Minibinder variants against an Elopomorpha interleukin

Target, an interleukin from Elopomorpha (possibly a single domain of it): MCAVLDQRTLKLTEVMKELNLLNRGVQHNGLRLNTPTSDVEECCALKALSCFRENLQLLPTANKRHQHKLTKSLKSQMIVNSVNTCSQEEIQKATCPRCDSFPKRDTKEFVRELESLLQKTYSRLVERED

Starting minibinder: NNKEEIEEMLRELIEIIDRLMQYFAEQGRYDLEEQFDLLYDDVKDILDEIENKDLSQEEIDELMQDLYQDIFFVMLLVILDEAERRQQQ

Predicted structure:
């Protein structure tokens, strides 16, 4: 099966579309944002997602509606449960960086890293459905 | 004319979505309730923009196209949820 259509992969596709729409209106003004990177420990993925949400509010954009919509979408249980691969016990044992300790990246890099997290999540879900 | 008709349609849609949220909550389908809640919030934001900004017809049409796509995705989520439940039972 080339693709498996289910609620989580469909929602991830919708959320990545929301990110792309937001990105079209992003204004490059030299702002740098704390940006979780792809090398963050797997059991810290929810902390990274939270950090993305916090910094997403600071993104300079003409389209405030898309900014608010994406922020709310990234809080949804369907997305949160898709991103997380760890038990509560494993998360408790993990040593996760604070949001303010992540590298500061420009707005283009910030969006790219958020998209990377979502794409990684999507790929993992598609592989699991096989 | 057209603006006022769209505004009234959006107000009716908000009420329909609110009833759908209640329907799915009563069934314990909280993931779907959450998705309709996101749609509810966005429809209210769209209505606010149309009511309080001086938007061109092209801008209003673009907002409505975005909304139609969002409604379609939420309807697909419902269909997929039902299909998965039937397959697992």
């Amino acid at each position: 099966m080339c693709a498996v259509l289910d609620q989580r992969t469909l929602k991830l596709t919708e959320v990545m579309k929301e990110l792309n729409l937001l990105n079209r209106g992003v204004q490059h003004n030299g702002l740098r944002l704390n940006t979780p990177t792809s090398d963050v420990e797997e059991c810290c993925a929810l902390k990274a997602l939270s950090c993305f949400r916090e910094n997403l509010q600071l993104l300079p954009t003409a389209n405030k509606r898309h900014q608010h919509k994406l922020t709310k979408s990234l809080k949804s249980q369907m997305i949160v449960n898709s991103v997380n691969t760890c038990s509560q016990e494993e998360i408790q044992k993990a040593t996760c960086p604070r949001c303010d300790s992540f590298p500061k990246r420009d707005t283009k890099e910030f969006v790219r890293e958020l998209e990377s997290l979502l794409q990684k999540t999507y790929s993992r879900l598609v592989e699991r459905e096989d | 004319n057209n603006k006022e008709e769209i505004e009234e349609m959006l107000r009716e849609l908000i009420e329909i979505i609110d009833r759908l949220m209640q329907y799915f909550a009563e069934q314990g389908r909280y993931d779907l309730e959450e998705q309709f809640d996101l749609l509810y919030d966005d429809v209210k934001d769209i209505l606010d923009e149309i009511e309080n900004k001086d938007l061109s017809q092209e801008e209003i049409d673009e907002l409505m196209q975005d909304l139609y796509q969002d409604i379609f995705f939420v309807m697909l989520l419902v269909i997929l949820d039902e299909a998965e439940r039937r397959q697992q039972q």

All structures and binding outcomes described here are computed predictions, not measurements.

1. Basically, p.Glu34Val pushes predicted binding sharply downward from the template, meaning the best design so far, here the starting sequence. Glu34, on the binder's second helix, rests against the target's Ser76 and Gln77 and hydrogen-bonds to the Gln77 backbone. With valine in its place, no reliable bound arrangement emerges. Valine is short, branched and unable to hydrogen-bond through its side chain, so the position probably needs glutamate's reach, its polarity or both. The template is unchanged.

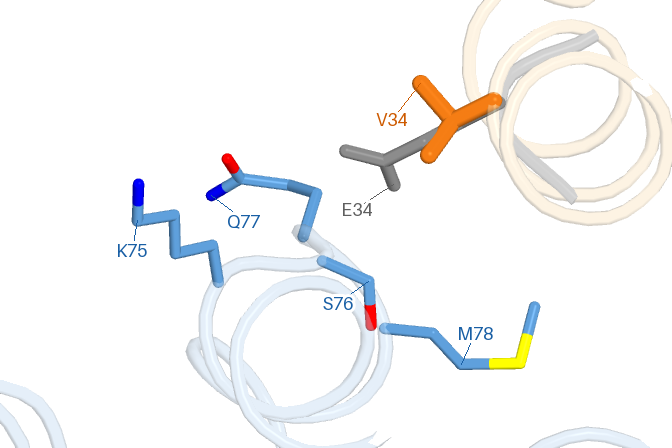
The p.Glu34Val variant laid onto the template's pose near target Lys75, Ser76, Gln77 and Met78, with the old side chain in gray, the new one in orange and target residues in blue. These views use one predicted model apiece and draw its polar contacts as dashes; the text follows the consensus of the predictions, so the two can differ.

2. For the p.Glu84Tyr variant, we'd expect binding to be on par with the template's. Glu84, near the end of the binder's third helix, only grazes the target's Gln7, and tyrosine makes no lasting contact. The ring seems to find nothing to lie against at this edge of the interface, and little is given up with the acid. The template keeps Glu84.

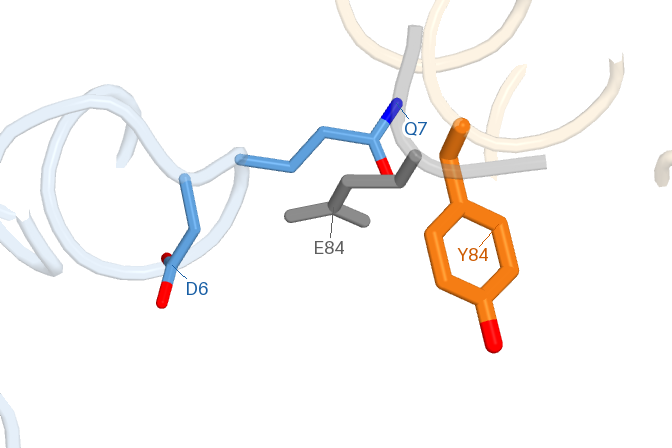
Close-up of p.Glu84Tyr with target Asp6 and Gln7.

3. The p.Asp42Tyr edit leaves the binder's modelled hold on the target much looser than the template's. Asp42, on the second helix, forms salt bridges with the target's Arg65 and Lys69 and also lies against Lys69. The tyrosine variant cannot be placed on the target with confidence. A bulky neutral ring replaces a compact negative charge between positive side chains, so lost charge pairing and crowding are both plausible causes. Asp42 stays.

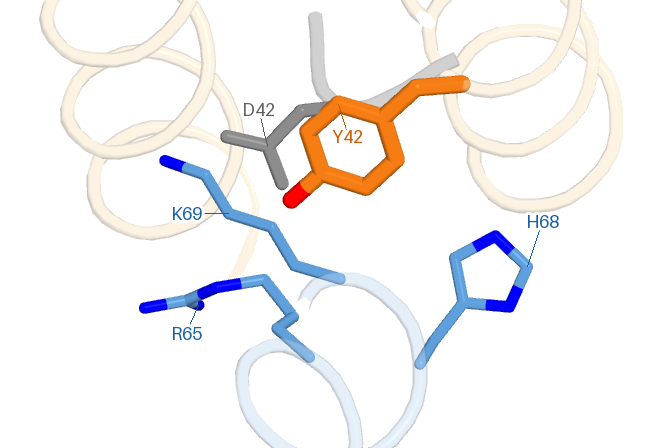
Close-up of p.Asp42Tyr with target Arg65, His68 and Lys69.

4. If the binder undergoes p.Asp31Asn, its complex with the target is predicted to form more readily. Asp31, on the second helix, only brushes the target's Gln77 and Met78. Asn31 instead hydrogen-bonds to the target's Gln7, and the binder's Glu84 gains a hydrogen bond to Gln7 too. Asparagine is about the size of aspartate but is neutral and can donate hydrogen bonds. The gain may come from the new bonding or from removing a charge that has no positive partner among its contacts. This variant becomes the template.

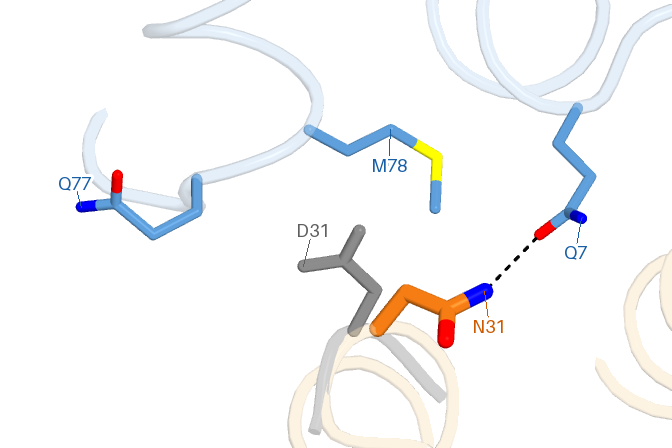
Close-up of p.Asp31Asn with target Gln7, Gln77 and Met78.

5. The short version for p.Asp42Thr: likely worse binding. The binder's salt bridges from this position to the target's Arg65 and Lys69 disappear, leaving threonine in only glancing contact with Lys69. Since a small neutral residue also falls short here, bulk alone is unlikely to explain the tyrosine result, and the negative charge appears to matter. The template retains Asp42.

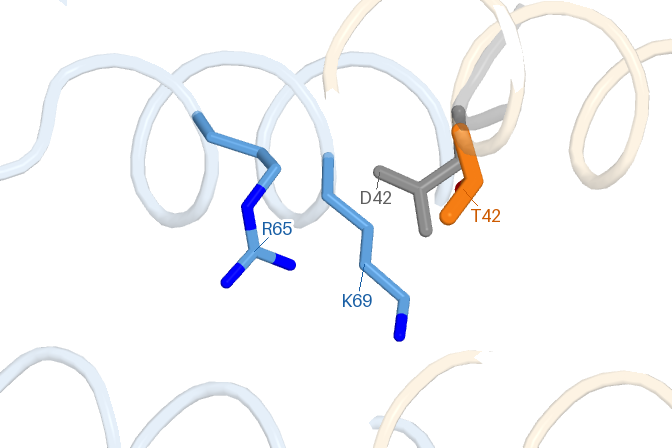
Close-up of p.Asp42Thr with target Arg65 and Lys69.

6. Where p.Ala25Gly is made, the binder's predicted affinity is preserved. Position 25 is on the binder's first helix, and neither residue makes steady contact with the target. Glycine generally suits helices less well than alanine, but no such cost shows in this comparison. The edit is not carried forward.

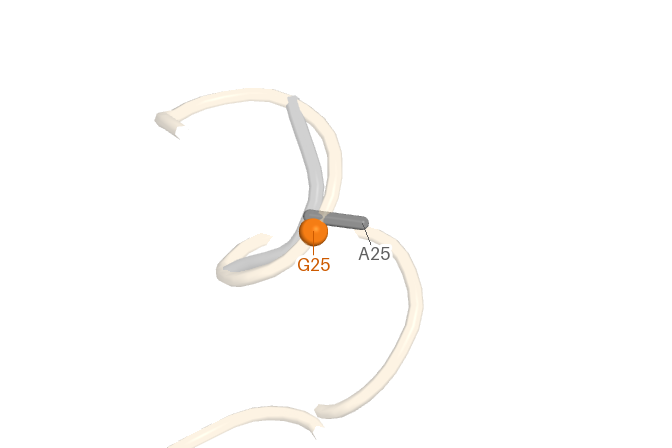
Close-up of p.Ala25Gly, with no target residue near enough to be drawn.

7. Basically, p.Asp42Glu + p.Leu63Met pushes computed binding downward. The binder's Glu42 still lies against the target's Lys69 and forms a salt bridge with it, but the bridge to Arg65 is gone. On the third helix, Met63 touches the target's Arg65 as Leu63 does, while the binder's Ile46 loses its contact with that arginine. Glutamate keeps the charge but carries it one carbon farther out, which may spoil the geometry that lets aspartate reach Arg65 as well as Lys69. The effects of the two edits cannot be separated, and neither is kept.

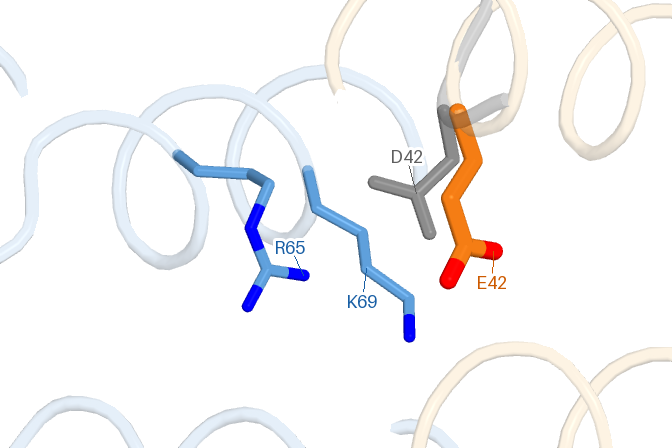
Close-up of p.Asp42Glu with target Arg65 and Lys69.

8. For the p.Asp66Lys + p.Asp81Leu variant, we'd expect binding to be far weaker than the template's. Both positions are on the binder's third helix. Asp66 forms a salt bridge with the target's Arg65, while Asp81 touches and hydrogen-bonds to the target's Gln7. The variant has no dependable docked position. Lysine would set a positive charge beside the arginine, and leucine cannot make a side-chain hydrogen bond, so either edit or both could be responsible. The template stands.

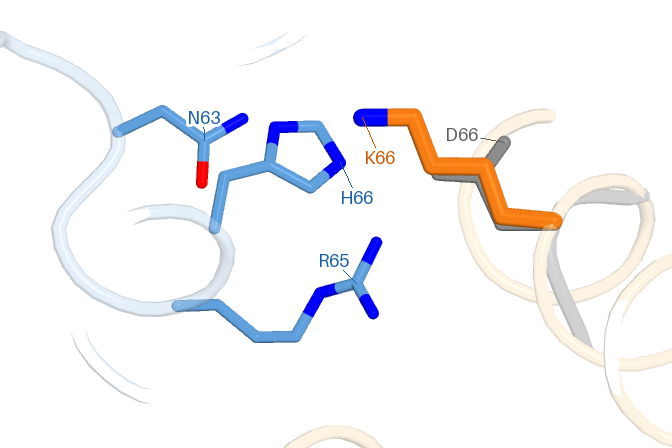
The p.Asp66Lys edit near target Asn63, Arg65 and His66, with the variant laid onto the template's pose.

9. Together, p.Ile46Val + p.Asp70Asn leave the binder's predicted hold on the target much looser. In the template, Ile46 on the second helix leans on the target's Arg65, and Asp70 on the third forms a salt bridge with the target's Lys69. No convincing complex is found for the variant. Valine shortens the nonpolar side chain next to the arginine, and asparagine removes the charge facing the lysine. Both could weaken the grip on this basic patch, though their shares are unknown. Both edits are dropped.

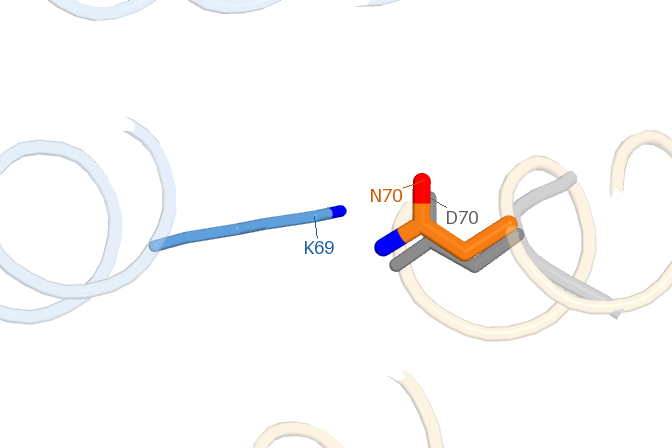
The p.Asp70Asn edit near target Lys69, with the variant laid onto the template's pose.

10. If the binder undergoes p.Glu51Gln, its complex is expected to form about as readily as the template's. Position 51 is on the second helix, but neither glutamate nor glutamine keeps in touch with the target. Neutralizing this acid has no evident cost, which suggests that a charge's location matters more than the binder's overall charge. Glu51 remains in the template.

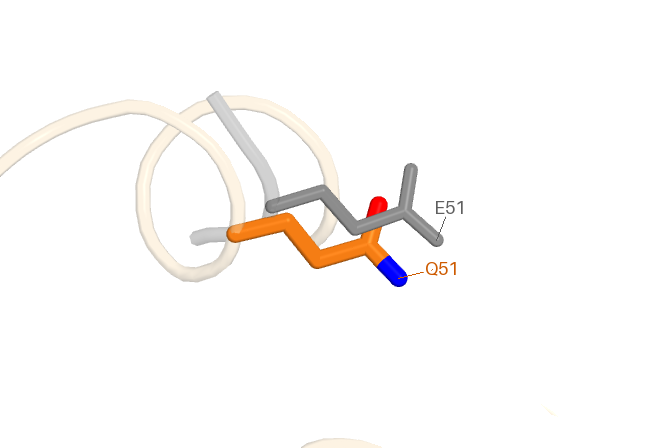
Close-up of p.Glu51Gln, which has no target residue close enough to show.

11. The short version for p.Leu80Ile: likely no change in binding. Leu80, on the binder's third helix, sits against the target's Leu5, Asp6 and Gln7. Isoleucine keeps Leu5 and Gln7 and trades Asp6 for Leu10. This partly hydrophobic surface seems to accept either branching pattern in a nonpolar side chain of this size. The template keeps leucine.

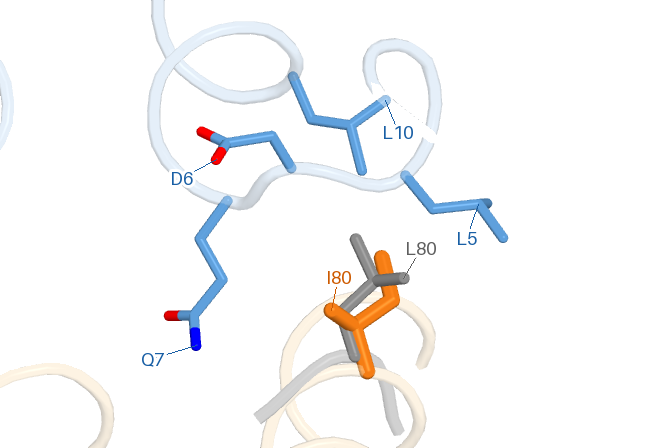
Close-up of p.Leu80Ile with target Leu5, Asp6, Gln7 and Leu10.

12. Where p.Glu49Gln is made, the binder's predicted affinity slips a long way. Glu49, on the second helix, lies against the target's Arg65, which glutamine only skims. Elsewhere, the binder's Asp70 gains a salt bridge with Arg65, and contact with the target's Met78 passes from the binder's Gln35 to its Asn31. These shifts do not readily account for so large a drop. Because glutamine has nearly the shape of glutamate, lost attraction to the arginine is a reasonable inference, although Glu49 shows no salt bridge in this template. The edit is set aside.

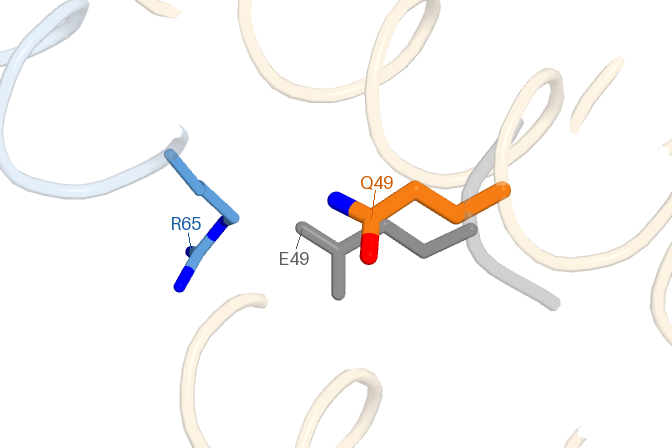
Close-up of p.Glu49Gln with target Arg65.

13. Basically, p.Asn31Leu + p.Leu38Ile pushes predicted binding upward. On the binder's second helix, position 31 gives up its hydrogen bond to the target's Gln7, and leucine settles against the target's Gln77 and Met78. Ile38 keeps Leu38's contact with the target's Lys72 and adds Lys69. Methionine and the carbon stems of lysines are natural partners for such nonpolar side chains. Other contacts shift as well: the binder's Asp37 gains a salt bridge with Lys72, its Asp42 rests on Arg65, and its Leu77 forms a backbone hydrogen bond to Gln7. Meanwhile the binder's Asp81 and Glu84 lose their hydrogen bonds to Gln7, and its Glu49 loses contact with Arg65. Better packing may outweigh these losses, but neither edit can be credited alone. Both enter the template.

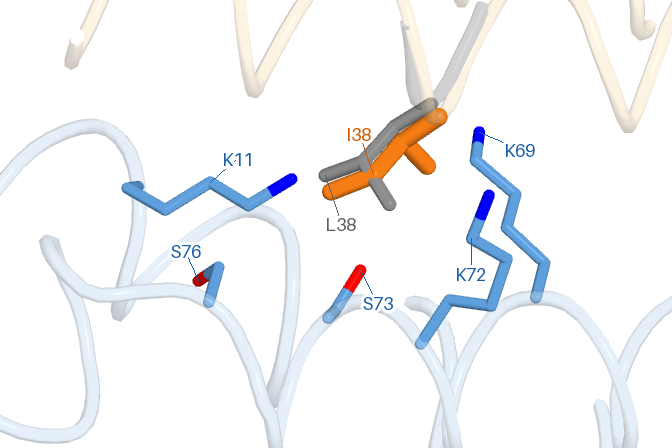
Close-up of p.Leu38Ile with target Lys11, Lys69, Lys72, Ser73 and Ser76.

14. For the p.Ile46Met variant, we'd expect binding to be stronger than the template's. Both residues at this second-helix position of the binder rest on the target's Arg65, so the contacts alone do not explain the gain. Methionine is longer and more flexible, and may fit more closely along the arginine side chain. That would agree with the poor result for the variant carrying the shorter valine, though it also bears a second edit. Met46 joins the template.

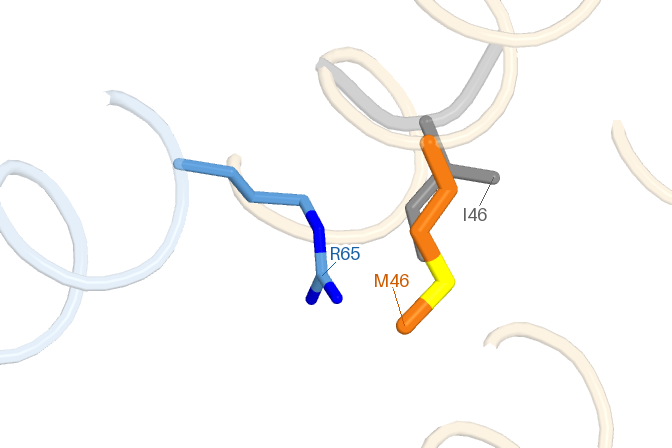
Close-up of p.Ile46Met with target Arg65.

15. The p.Asp45Tyr edit leaves the binder's computed hold on the target about as it was. Asp45, on the second helix, touches the target's Arg65 and hydrogen-bonds to its His68. Tyrosine spreads across the target's Lys64, Arg65 and His68, and the binder's Asp41 takes up a hydrogen bond to His68. Broader packing and the replacement bond may offset the loss of the acid. The template keeps Asp45.

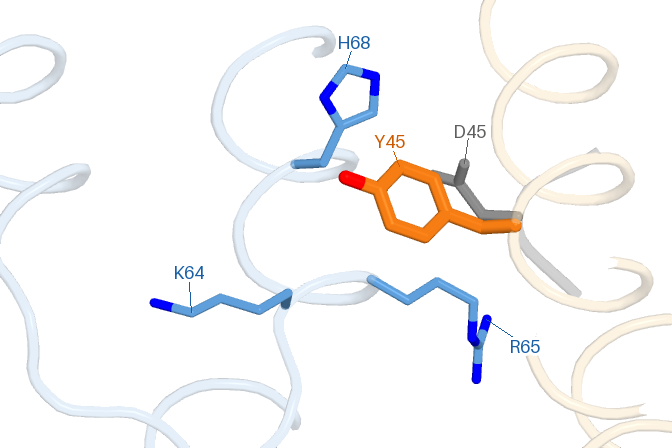
Close-up of p.Asp45Tyr with target Lys64, Arg65 and His68.

16. If the binder undergoes p.Glu49Lys, its complex is predicted to form far less readily. In the current template, Glu49 both lies against the target's Arg65 and forms a salt bridge with it. With lysine, the model finds no trustworthy binding position. Repulsion from the arginine is plausible, but neutral glutamine is also very costly here, so the simplest shared explanation is the missing negative charge. Glu49 is retained.

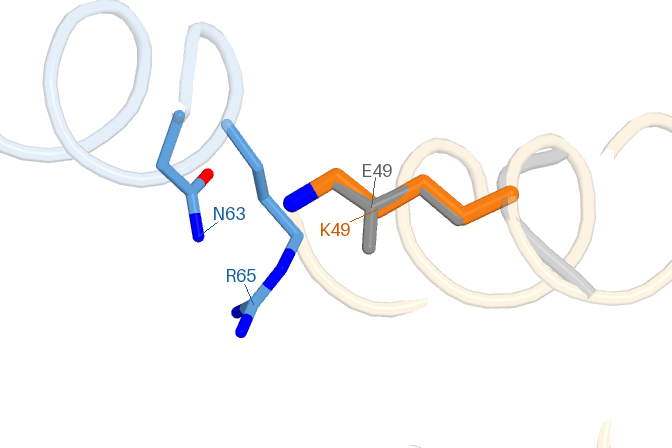
The p.Glu49Lys variant laid onto the template's pose near target Asn63 and Arg65.

The best design overall carries p.Asp31Leu + p.Leu38Ile + p.Ile46Met relative to the start, with position 31 passing through asparagine on the way. It is predicted to bind far better than the starting minibinder, and its interface is modelled with confidence.

Final minibinder: NNKEEIEEMLRELIEIIDRLMQYFAEQGRYLLEEQFDILYDDVKDMLDEIENKDLSQEEIDELMQDLYQDIFFVMLLVILDEAERRQQQ

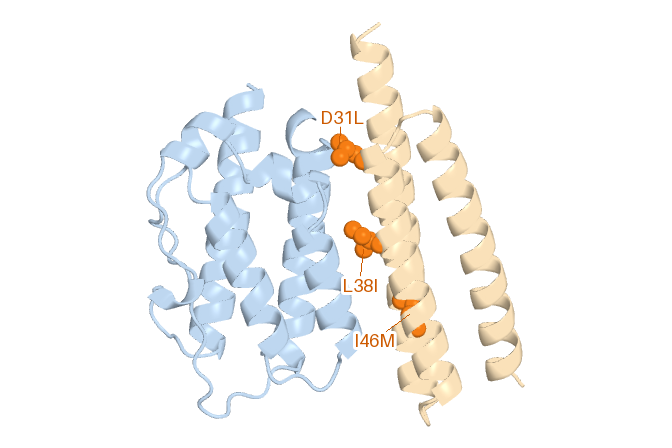
The whole final complex, with the target in pale blue, the binder in pale orange and side chains that differ from the start as orange spheres.

The predictions favor a binder whose second and third helices present well-placed acids to the target's Arg65, Lys69 and Lys72. The clearest preferences on the binder are aspartate at 42 and glutamate at 49. Its Asp66 and Asp70 also pair with this patch, though each is changed only alongside another edit, and Asp70 sits near the like charge of the target's Glu14. The binder's Asp37 and Asp41 pair with Lys72 and are untested. Its Glu34, which hydrogen-bonds to the target's Gln77 backbone, appears worth keeping, and its untested Gln35 hydrogen-bonds to the target's Lys11.

Around these polar contacts, the predictions favor nonpolar packing: the binder's Met46 against the target's Arg65 and, as a pair, its Leu31 against Gln77 and Met78 with its Ile38 against Lys69 and Lys72. The binder's Phe73, Leu76, Leu77 and Leu80 cover the target's surface around Leu5, Gln7 and Leu10. Of these only position 80 is varied, and isoleucine serves about equally well there. Tyrosine at binder positions 45 or 84, glycine at 25 and glutamine at 51 bring no clear predicted change. The things to avoid, on these predictions, are neutralizing the binder's acid at 42 or 49, placing lysine opposite the target's Arg65, and putting valine at binder position 34. Even lengthening the binder's Asp42 to glutamate is suspect.